User: What is the target, and where does the binder sit?

Model: It is a bacterial blue (type 1) copper domain-containing protein. The site combines strand residues with neighbouring loops rich in histidine and methionine. All structures and binding effects here come from computational prediction, not from experiments.

User: The binder is an antibody Fv, numbered sequentially along each chain.

Target: MTVRAGTTVTWTNHDEEPHTVAASDGSFHSPGMGTGATFSHLFPATGTFDYVCSIHPMMHGTVVVTS

Starting design: VH: QVQLVQSGAEVKKPGSSVKVSCKASGGTFRINYFSWVRQAPGQGLEWMGWILPGFGLTNYAQKFQGRVIITADESSNTAYMELNSLKSEDTAVYYCAKSGYEETDDLGFRAPVGLVIWGQGTMVTVSS VL: DIVLTQTPLSLPVSLGDQASISCRSSQSVKKYGGNTYFHWYLQKPGQSPKLLIYKVSNRASGVPDRFSGSGSGTDFTLKISRVEAEDLGVYFCSQLGYSPPLTFGAGTKLELK

Here is the predicted structure of the unmutated complex.
Amino acid sequence: MTVRAGTTVTWTNHDEEPHTVAASDGSFHSPGMGTGATFSHLFPATGTFDYVCSIHPMMHGTVVVTS
Amino acid sequence: QVQLVQSGAEVKKPGSSVKVSCKASGGTFRINYFSWVRQAPGQGLEWMGWILPGFGLTNYAQKFQGRVIITADESSNTAYMELNSLKSEDTAVYYCAKSGYEETDDLGFRAPVGLVIWGQGTMVTVSS
Amino acid sequence: DIVLTQTPLSLPVSLGDQASISCRSSQSVKKYGGNTYFHWYLQKPGQSPKLLIYKVSNRASGVPDRFSGSGSGTDFTLKISRVEAEDLGVYFCSQLGYSPPLTFGAGTKLELK
Repeated sequence: MTVRAGTTVTWTNHDEEPHTVAASDGSFHSPGMGTGATFSHLFPATGTFDYVCSIHPMMHGTVVVTS
Repeated sequence: QVQLVQSGAEVKKPGSSVKVSCKASGGTFRINYFSWVRQAPGQGLEWMGWILPGFGLTNYAQKFQGRVIITADESSNTAYMELNSLKSEDTAVYYCAKSGYEETDDLGFRAPVGLVIWGQGTMVTVSS
Repeated sequence: DIVLTQTPLSLPVSLGDQASISCRSSQSVKKYGGNTYFHWYLQKPGQSPKLLIYKVSNRASGVPDRFSGSGSGTDFTLKISRVEAEDLGVYFCSQLGYSPPLTFGAGTKLELK
């Protein structure tokens, strides 16, 4: 997904399986997220931020932050 | 279009190691899942493990844990599979394969959907 | 690990026959977001495997509509309405969702009798 710098991204888990959102560079890490749980992170600076589910290692995502 | 080209056949002695390469052309290498699957002569398919190159993330099938090392080199768009302590039972064709993807509706994740592109295979023969 | 058991292991046919291949999993193949990550591959003689059906019933690109997949839970079926010579080879069922390992069935050899 792509957002502008200064955006707060909110993740919501609508899946029956628990998940986490864990940045590969360590800059953010959610607690375990059951169904309906939310996690938010402010992205103040531009960059590419890869993240994974630490429970399901074949799932990954990317936040691209632009000016 | 992604194409996967593997290194050539190898003949190895028991107790040695082999390292097979898989060069990807086309597409984005960094964010693609690459699996290694082997097939002994006249036998079925056996998944060995996978890598997500840009993340450096790997998982190995329990049978190969401790003997297999899967790596990737983003500068050459090449994945590698190294199998150590070879036995005659390791005689097989070794395939690399790239997963297809779908985005999930939640959390912005991408998830693999089957092995859509396969390399040509590399025969590894282990004989005394 | 999920064990996949294919039946039959060998399926002799005449061209034009209907063919049916079963795959049973040792535990329910997990759904993720309403999807069941269960797949079929065909390996023709001397070739690499090729994805045939993904997510139970979806034909991969270029796969003719004489191939159909069905099933849920632990029981999955691949059907070929009219076998052609190009369909001969070994069929593998497989599962892979969000969690490794990927597993395969032992294969079903579709061959002329």

How do they meet?

Model: Heavy CDR-H3 lies along target W11–H19 and Y51–C53, while both chains surround target M58. I label binder residues heavy or light; unlabelled ones are the target's. The reference is the best design so far, initially this one.

User: Is heavy L57→N/T104→S/R110→M/light G33→L harmful or helpful?

Model: Neither; the prediction is roughly neutral, so the reference stays. Heavy M110 keeps arginine's backbone bond and packing with H60. Light L33 gains contacts with D15 and M59, while heavy N57 loosens against V52.

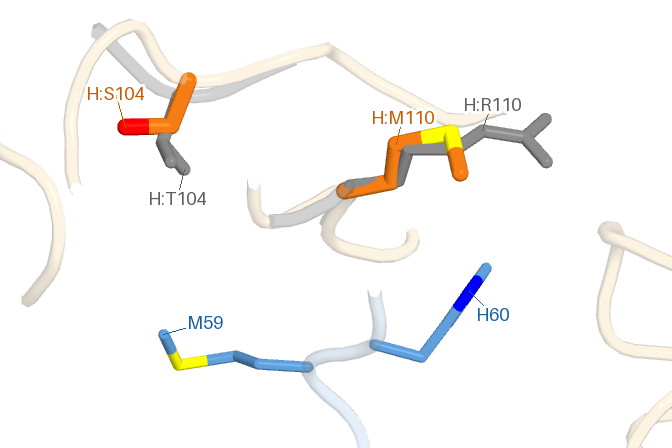
Heavy R110→M/T104→S near M59 and H60, with old side chains gray, new ones orange and target residues blue. These views use one predicted model apiece and draw its polar contacts as dashes; a bond that most other predictions lack is treated as absent in the text.

User: Assess whether heavy F55→L/F109→Q damages binding.

Model: It does; predicted binding suffers. Heavy L55 loses V52 and H60. Heavy Q109 bonds to the T20 backbone but also loses V52. This largely nonpolar patch probably suits the aromatic rings better.

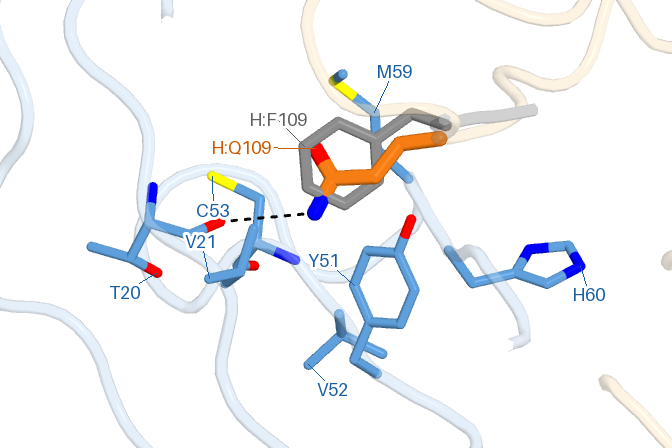
Heavy F109→Q with T20, Y51, V52, C53, M59 and H60.

User: Is heavy N59→S/F109→W worth synthesizing for tighter binding?

Model: No, it is predicted to bind worse. The larger ring shifts from V52, C53 and H60 toward W11, H19 and V21, and heavy L107 loses N13 and H19, suggesting crowding. Heavy 59 stays clear of the target.

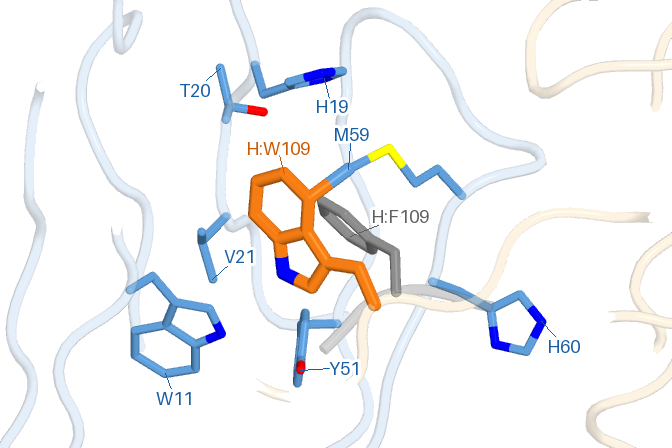
Heavy F109→W with W11, H19, V21, Y51, M59 and H60.

User: Does heavy A111→G/P112→S weaken binding?

Model: Yes, in the prediction. Heavy P112 rested against M58, but the new complex is too uncertain to read contacts from. Added loop flexibility is one possible cause.

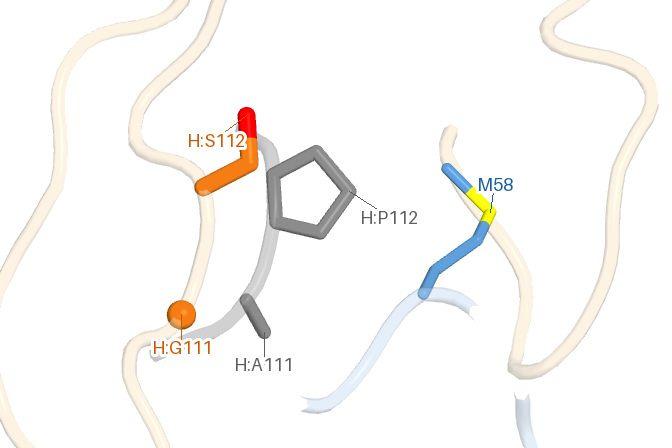
Heavy A111→G/P112→S beside M58.

User: Classify the effect of heavy L107→I/R110→G/P112→E/light K31→S on binding.

Model: Decreased, as modelled. Heavy I107 reaches M33 but loses W11 and the backbone bond to Y51. Heavy G110 keeps only its backbone bond to H60, and charged heavy E112 merely grazes nonpolar M58. Any of these could contribute.

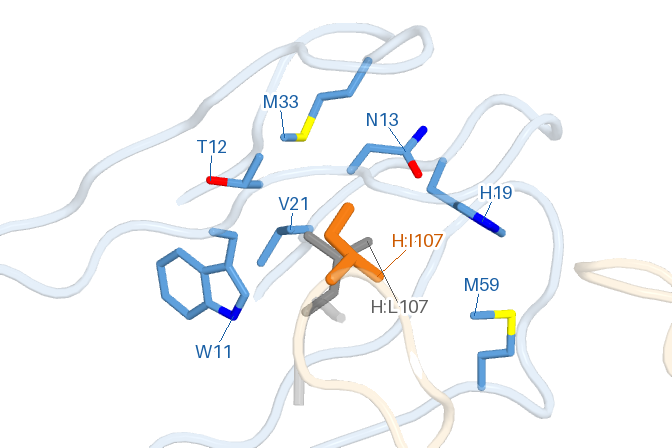
Heavy L107→I with W11, T12, N13, H19 and M33.

User: State how heavy V116→D/light S99→T alters the interaction.

Model: The predicted interaction is enhanced, making this the reference. Heavy 116 remains off the interface, and light T99 only brushes I55 and H56. Elsewhere, heavy F55 gains Y51, heavy F109 gains H19 and heavy D106 bonds to the D15 backbone, so the benefit may be indirect.

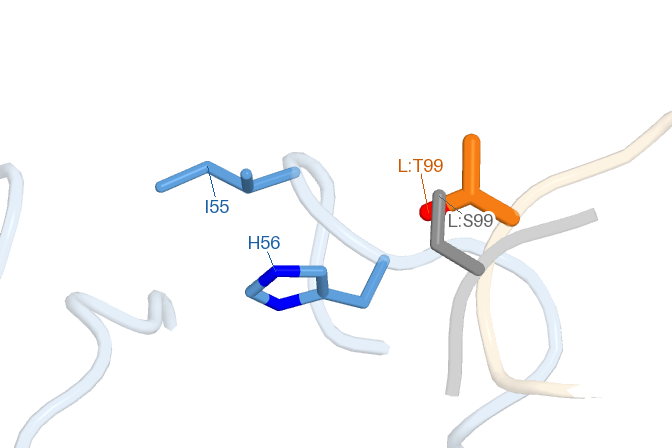
Light S99→T beside I55 and H56.

User: Does heavy L52→F/L107→I help or harm the complex?

Model: It is predicted to harm it. Heavy F52 adds V52, but heavy F55 loses H60. Isoleucine at heavy 107 again gives up W11 and the Y51 bond, perhaps because branching near the backbone fits poorly there.

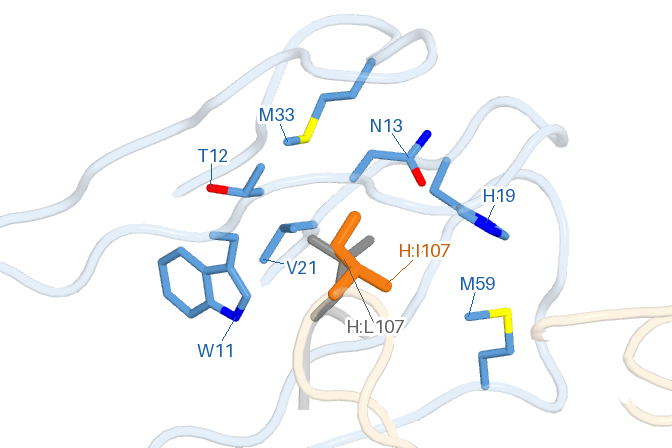
Heavy L107→I with W11, T12, N13, H19 and M33.

User: Would heavy F55→K/light P100→F damage binding?

Model: Yes, computed binding suffers. Heavy K55 forms a salt bridge with D50, but heavy R30 loses its own, and the ring's contacts with Y51, V52 and H60 disappear. That looks a poor trade. Light F100 retains P57 and M58.

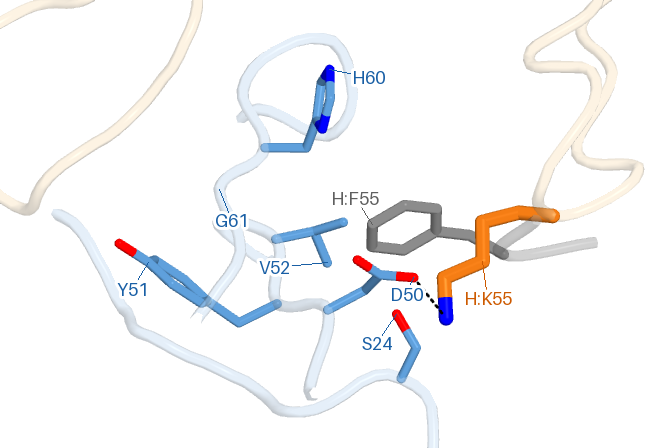
Heavy F55→K with D50, Y51, V52 and H60.

User: Is heavy I31→T/G108→A worth making?

Model: No, it is expected to bind far worse. Heavy 31 loses its backbone bond to H60, and heavy F109 loses H19, though heavy A108 still bonds to Y51. These changes hardly explain so large a drop; the loop may need glycine's small size or backbone freedom.

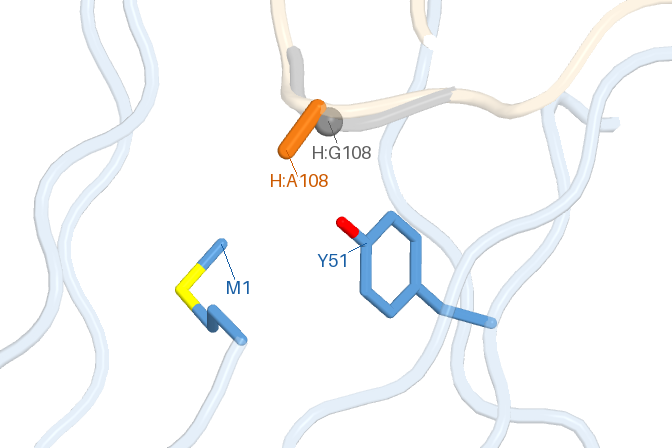
Heavy G108→A with M1 and Y51.

User: Does heavy Y33→K/F55→L/S99→A/D106→E weaken binding?

Model: Yes, the predicted loss is large. Heavy K33 keeps M58 but loses P57 and H60, heavy L55 leaves Y51, V52 and H60, and heavy E106 loses the backbone bonds to H14 and D15. Stripping both rings from H60 plausibly contributes.

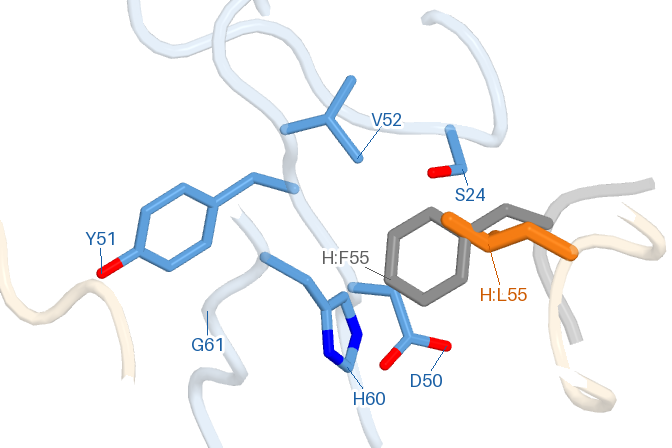
Heavy F55→L with S24, D50, Y51, V52 and H60.

User: How would you classify binding with heavy D105→M/P112→M?

Model: Increased in the prediction, so this becomes the reference. Heavy M112 still lies against M58 and adds a backbone bond to it, plausibly through the amide hydrogen proline lacks. Heavy R110 also bonds to T62. Heavy M105 stays off the target, but an indirect contribution remains possible.

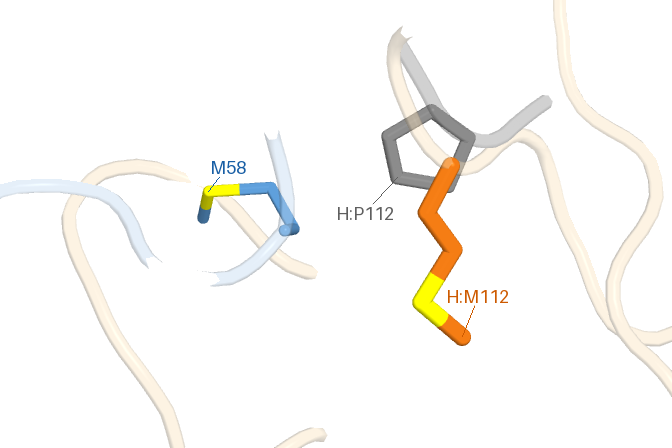
Heavy P112→M beside M58.

User: How does heavy M112→V/light T99→F alter the interaction?

Model: The modelled interaction is diminished. Heavy V112 keeps both M58 contacts and light F99 reaches P57, yet heavy Y33 loses its M58 bond, heavy W50 loses P57 and heavy R110 loses T62. Either replacement might unsettle these neighbours.

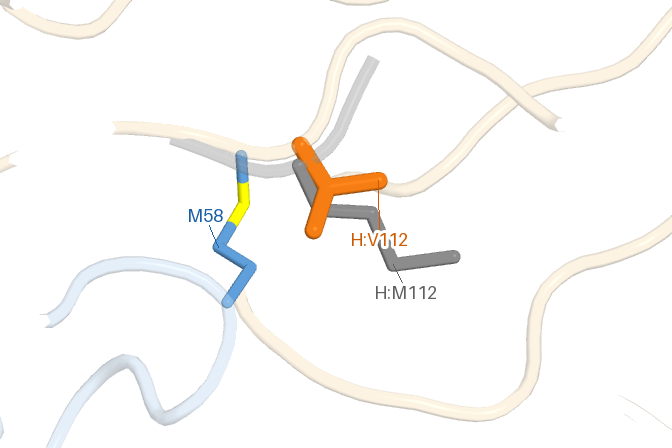
Heavy M112→V beside M58.

User: Is heavy D106→N/L107→V/F109→Y/light Y98→H harmful or helpful?

Model: Harmful, by prediction. Heavy N106 bonds to D15, and heavy Y109 bonds to the T20 and V21 backbone while losing H19 and V52. Shorter heavy V107 loses nearly all of leucine's contacts, and light H98 loosens from I55 and H56. The new bonds apparently cannot repay the lost packing.

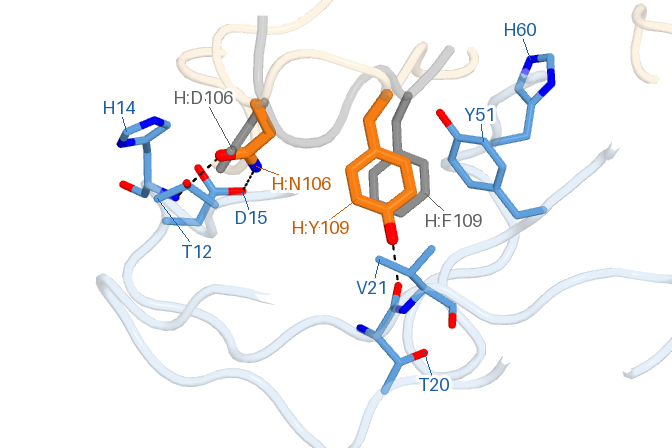
Heavy F109→Y/D106→N with H14, D15, T20, V21, Y51 and H60.

User: Assess whether heavy R110→K/light L96→K damages binding.

Model: It does; predicted binding suffers greatly. The old residues held H60, T62 and M58, but the new complex has no reliable placement. A charge replacing light L96 beside nonpolar M58 is a plausible cause.

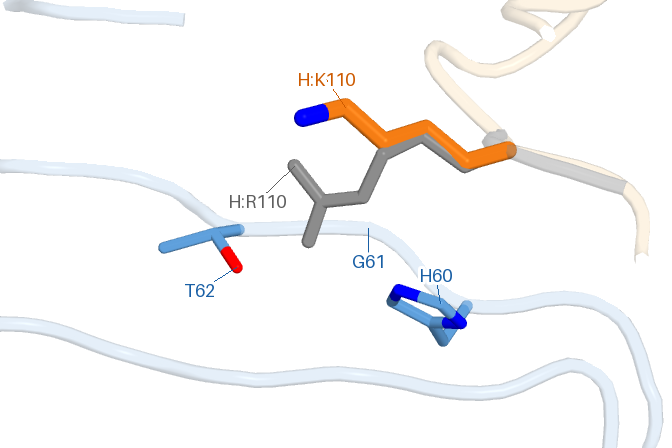
Heavy R110→K with H60, G61 and T62.

User: Is heavy L57→P/R110→K worth synthesizing?

Model: No, it is predicted to bind worse. Heavy K110 keeps only the backbone bond to H60, losing arginine's packing and its bond to T62. Heavy P57 leaves the target, and heavy F55 loses V52. The milder drop hints that light L96→K added to the previous design's loss.

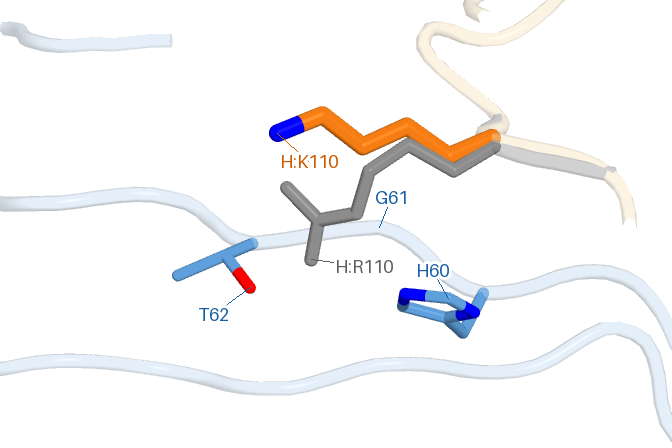
Heavy R110→K with H60, G61 and T62.

User: Does heavy R30→K/L52→K weaken binding?

Model: Yes, as computed. Heavy K30 loses the D50 salt bridge, perhaps lacking arginine's reach. Heavy K52 still meets H60, but heavy F55 no longer does, and heavy Y33 loses its M58 bond.

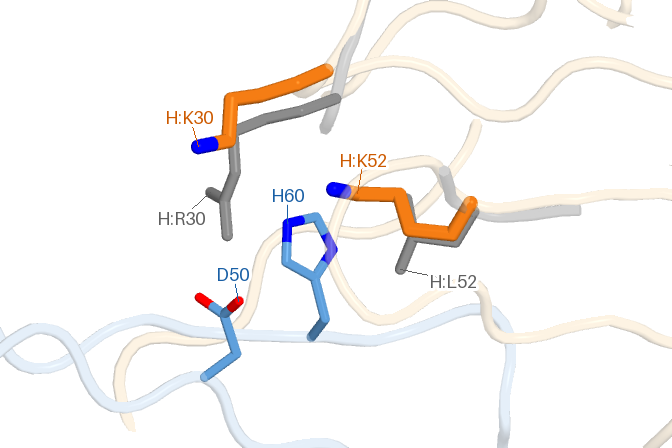
Heavy R30→K/L52→K with D50 and H60.

User: Classify the effect of heavy L52→V/L57→N/D106→S/V113→T.

Model: Predicted binding is increased, making this the reference. Heavy S106 keeps the H14 backbone bond and removes a negative charge beside D15, probably easing repulsion. Heavy L107 gains V21 and heavy R110 gains G61. Heavy V52 and heavy N57 only skim the target, and heavy T113 stays clear. No replacement can be credited alone.

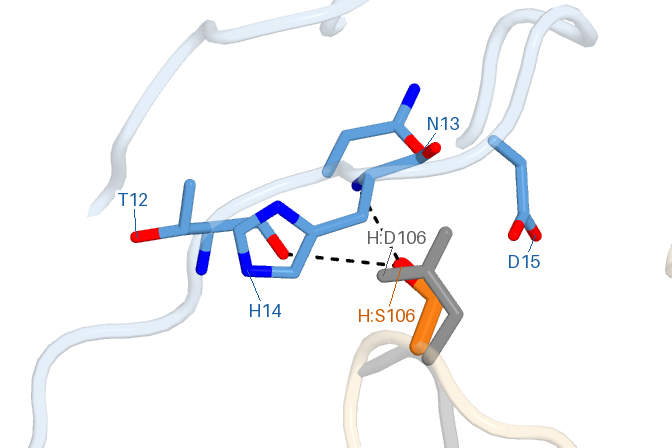
Heavy D106→S with T12, N13, H14 and D15.

User: Which design is best overall?

Model: This last one, with a confidently modelled interface and far better predicted binding than the start. It carries heavy L52→V/L57→N/D105→M/D106→S/P112→M/V113→T/V116→D/light S99→T.

Final design: VH: QVQLVQSGAEVKKPGSSVKVSCKASGGTFRINYFSWVRQAPGQGLEWMGWIVPGFGNTNYAQKFQGRVIITADESSNTAYMELNSLKSEDTAVYYCAKSGYEETMSLGFRAMTGLDIWGQGTMVTVSS VL: DIVLTQTPLSLPVSLGDQASISCRSSQSVKKYGGNTYFHWYLQKPGQSPKLLIYKVSNRASGVPDRFSGSGSGTDFTLKISRVEAEDLGVYFCSQLGYTPPLTFGAGTKLELK

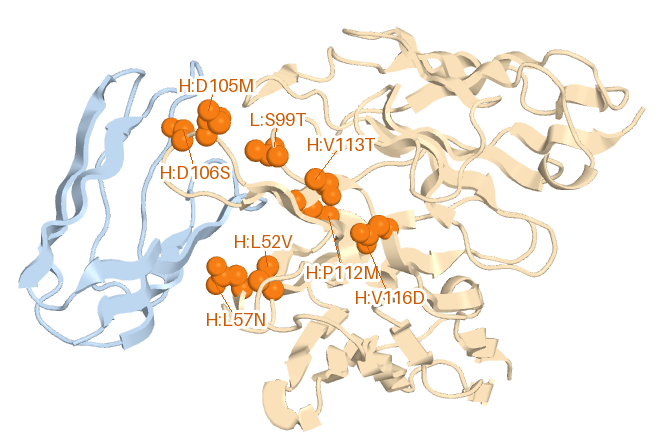
The final complex, target pale blue and binder pale orange, with side chains that differ from the start as orange spheres.

User: What does this target want from a binder?

Model: The predictions favor a close-fitting heavy CDR-H3: leucine at heavy 107 against W11–N13 and H19, glycine at heavy 108 bonding to Y51, and phenylalanine at heavy 109 against Y51–C53, M59 and H60. They also favor a small polar residue at heavy 106 and a long side chain at heavy 110 that packs against H60, as arginine and methionine do.

Around that loop, they favor aromatic heavy Y33 and heavy F55 at H60, heavy R30 paired with D50, aromatic light Y98 at H56, and nonpolar heavy M112 and light L96 at M58.

Since replacements came in groups, the cautions are inferences: avoid charges against M58, isoleucine or valine at heavy 107, larger or more polar residues at heavy 108 and 109, and trading aromatic packing for an isolated polar contact.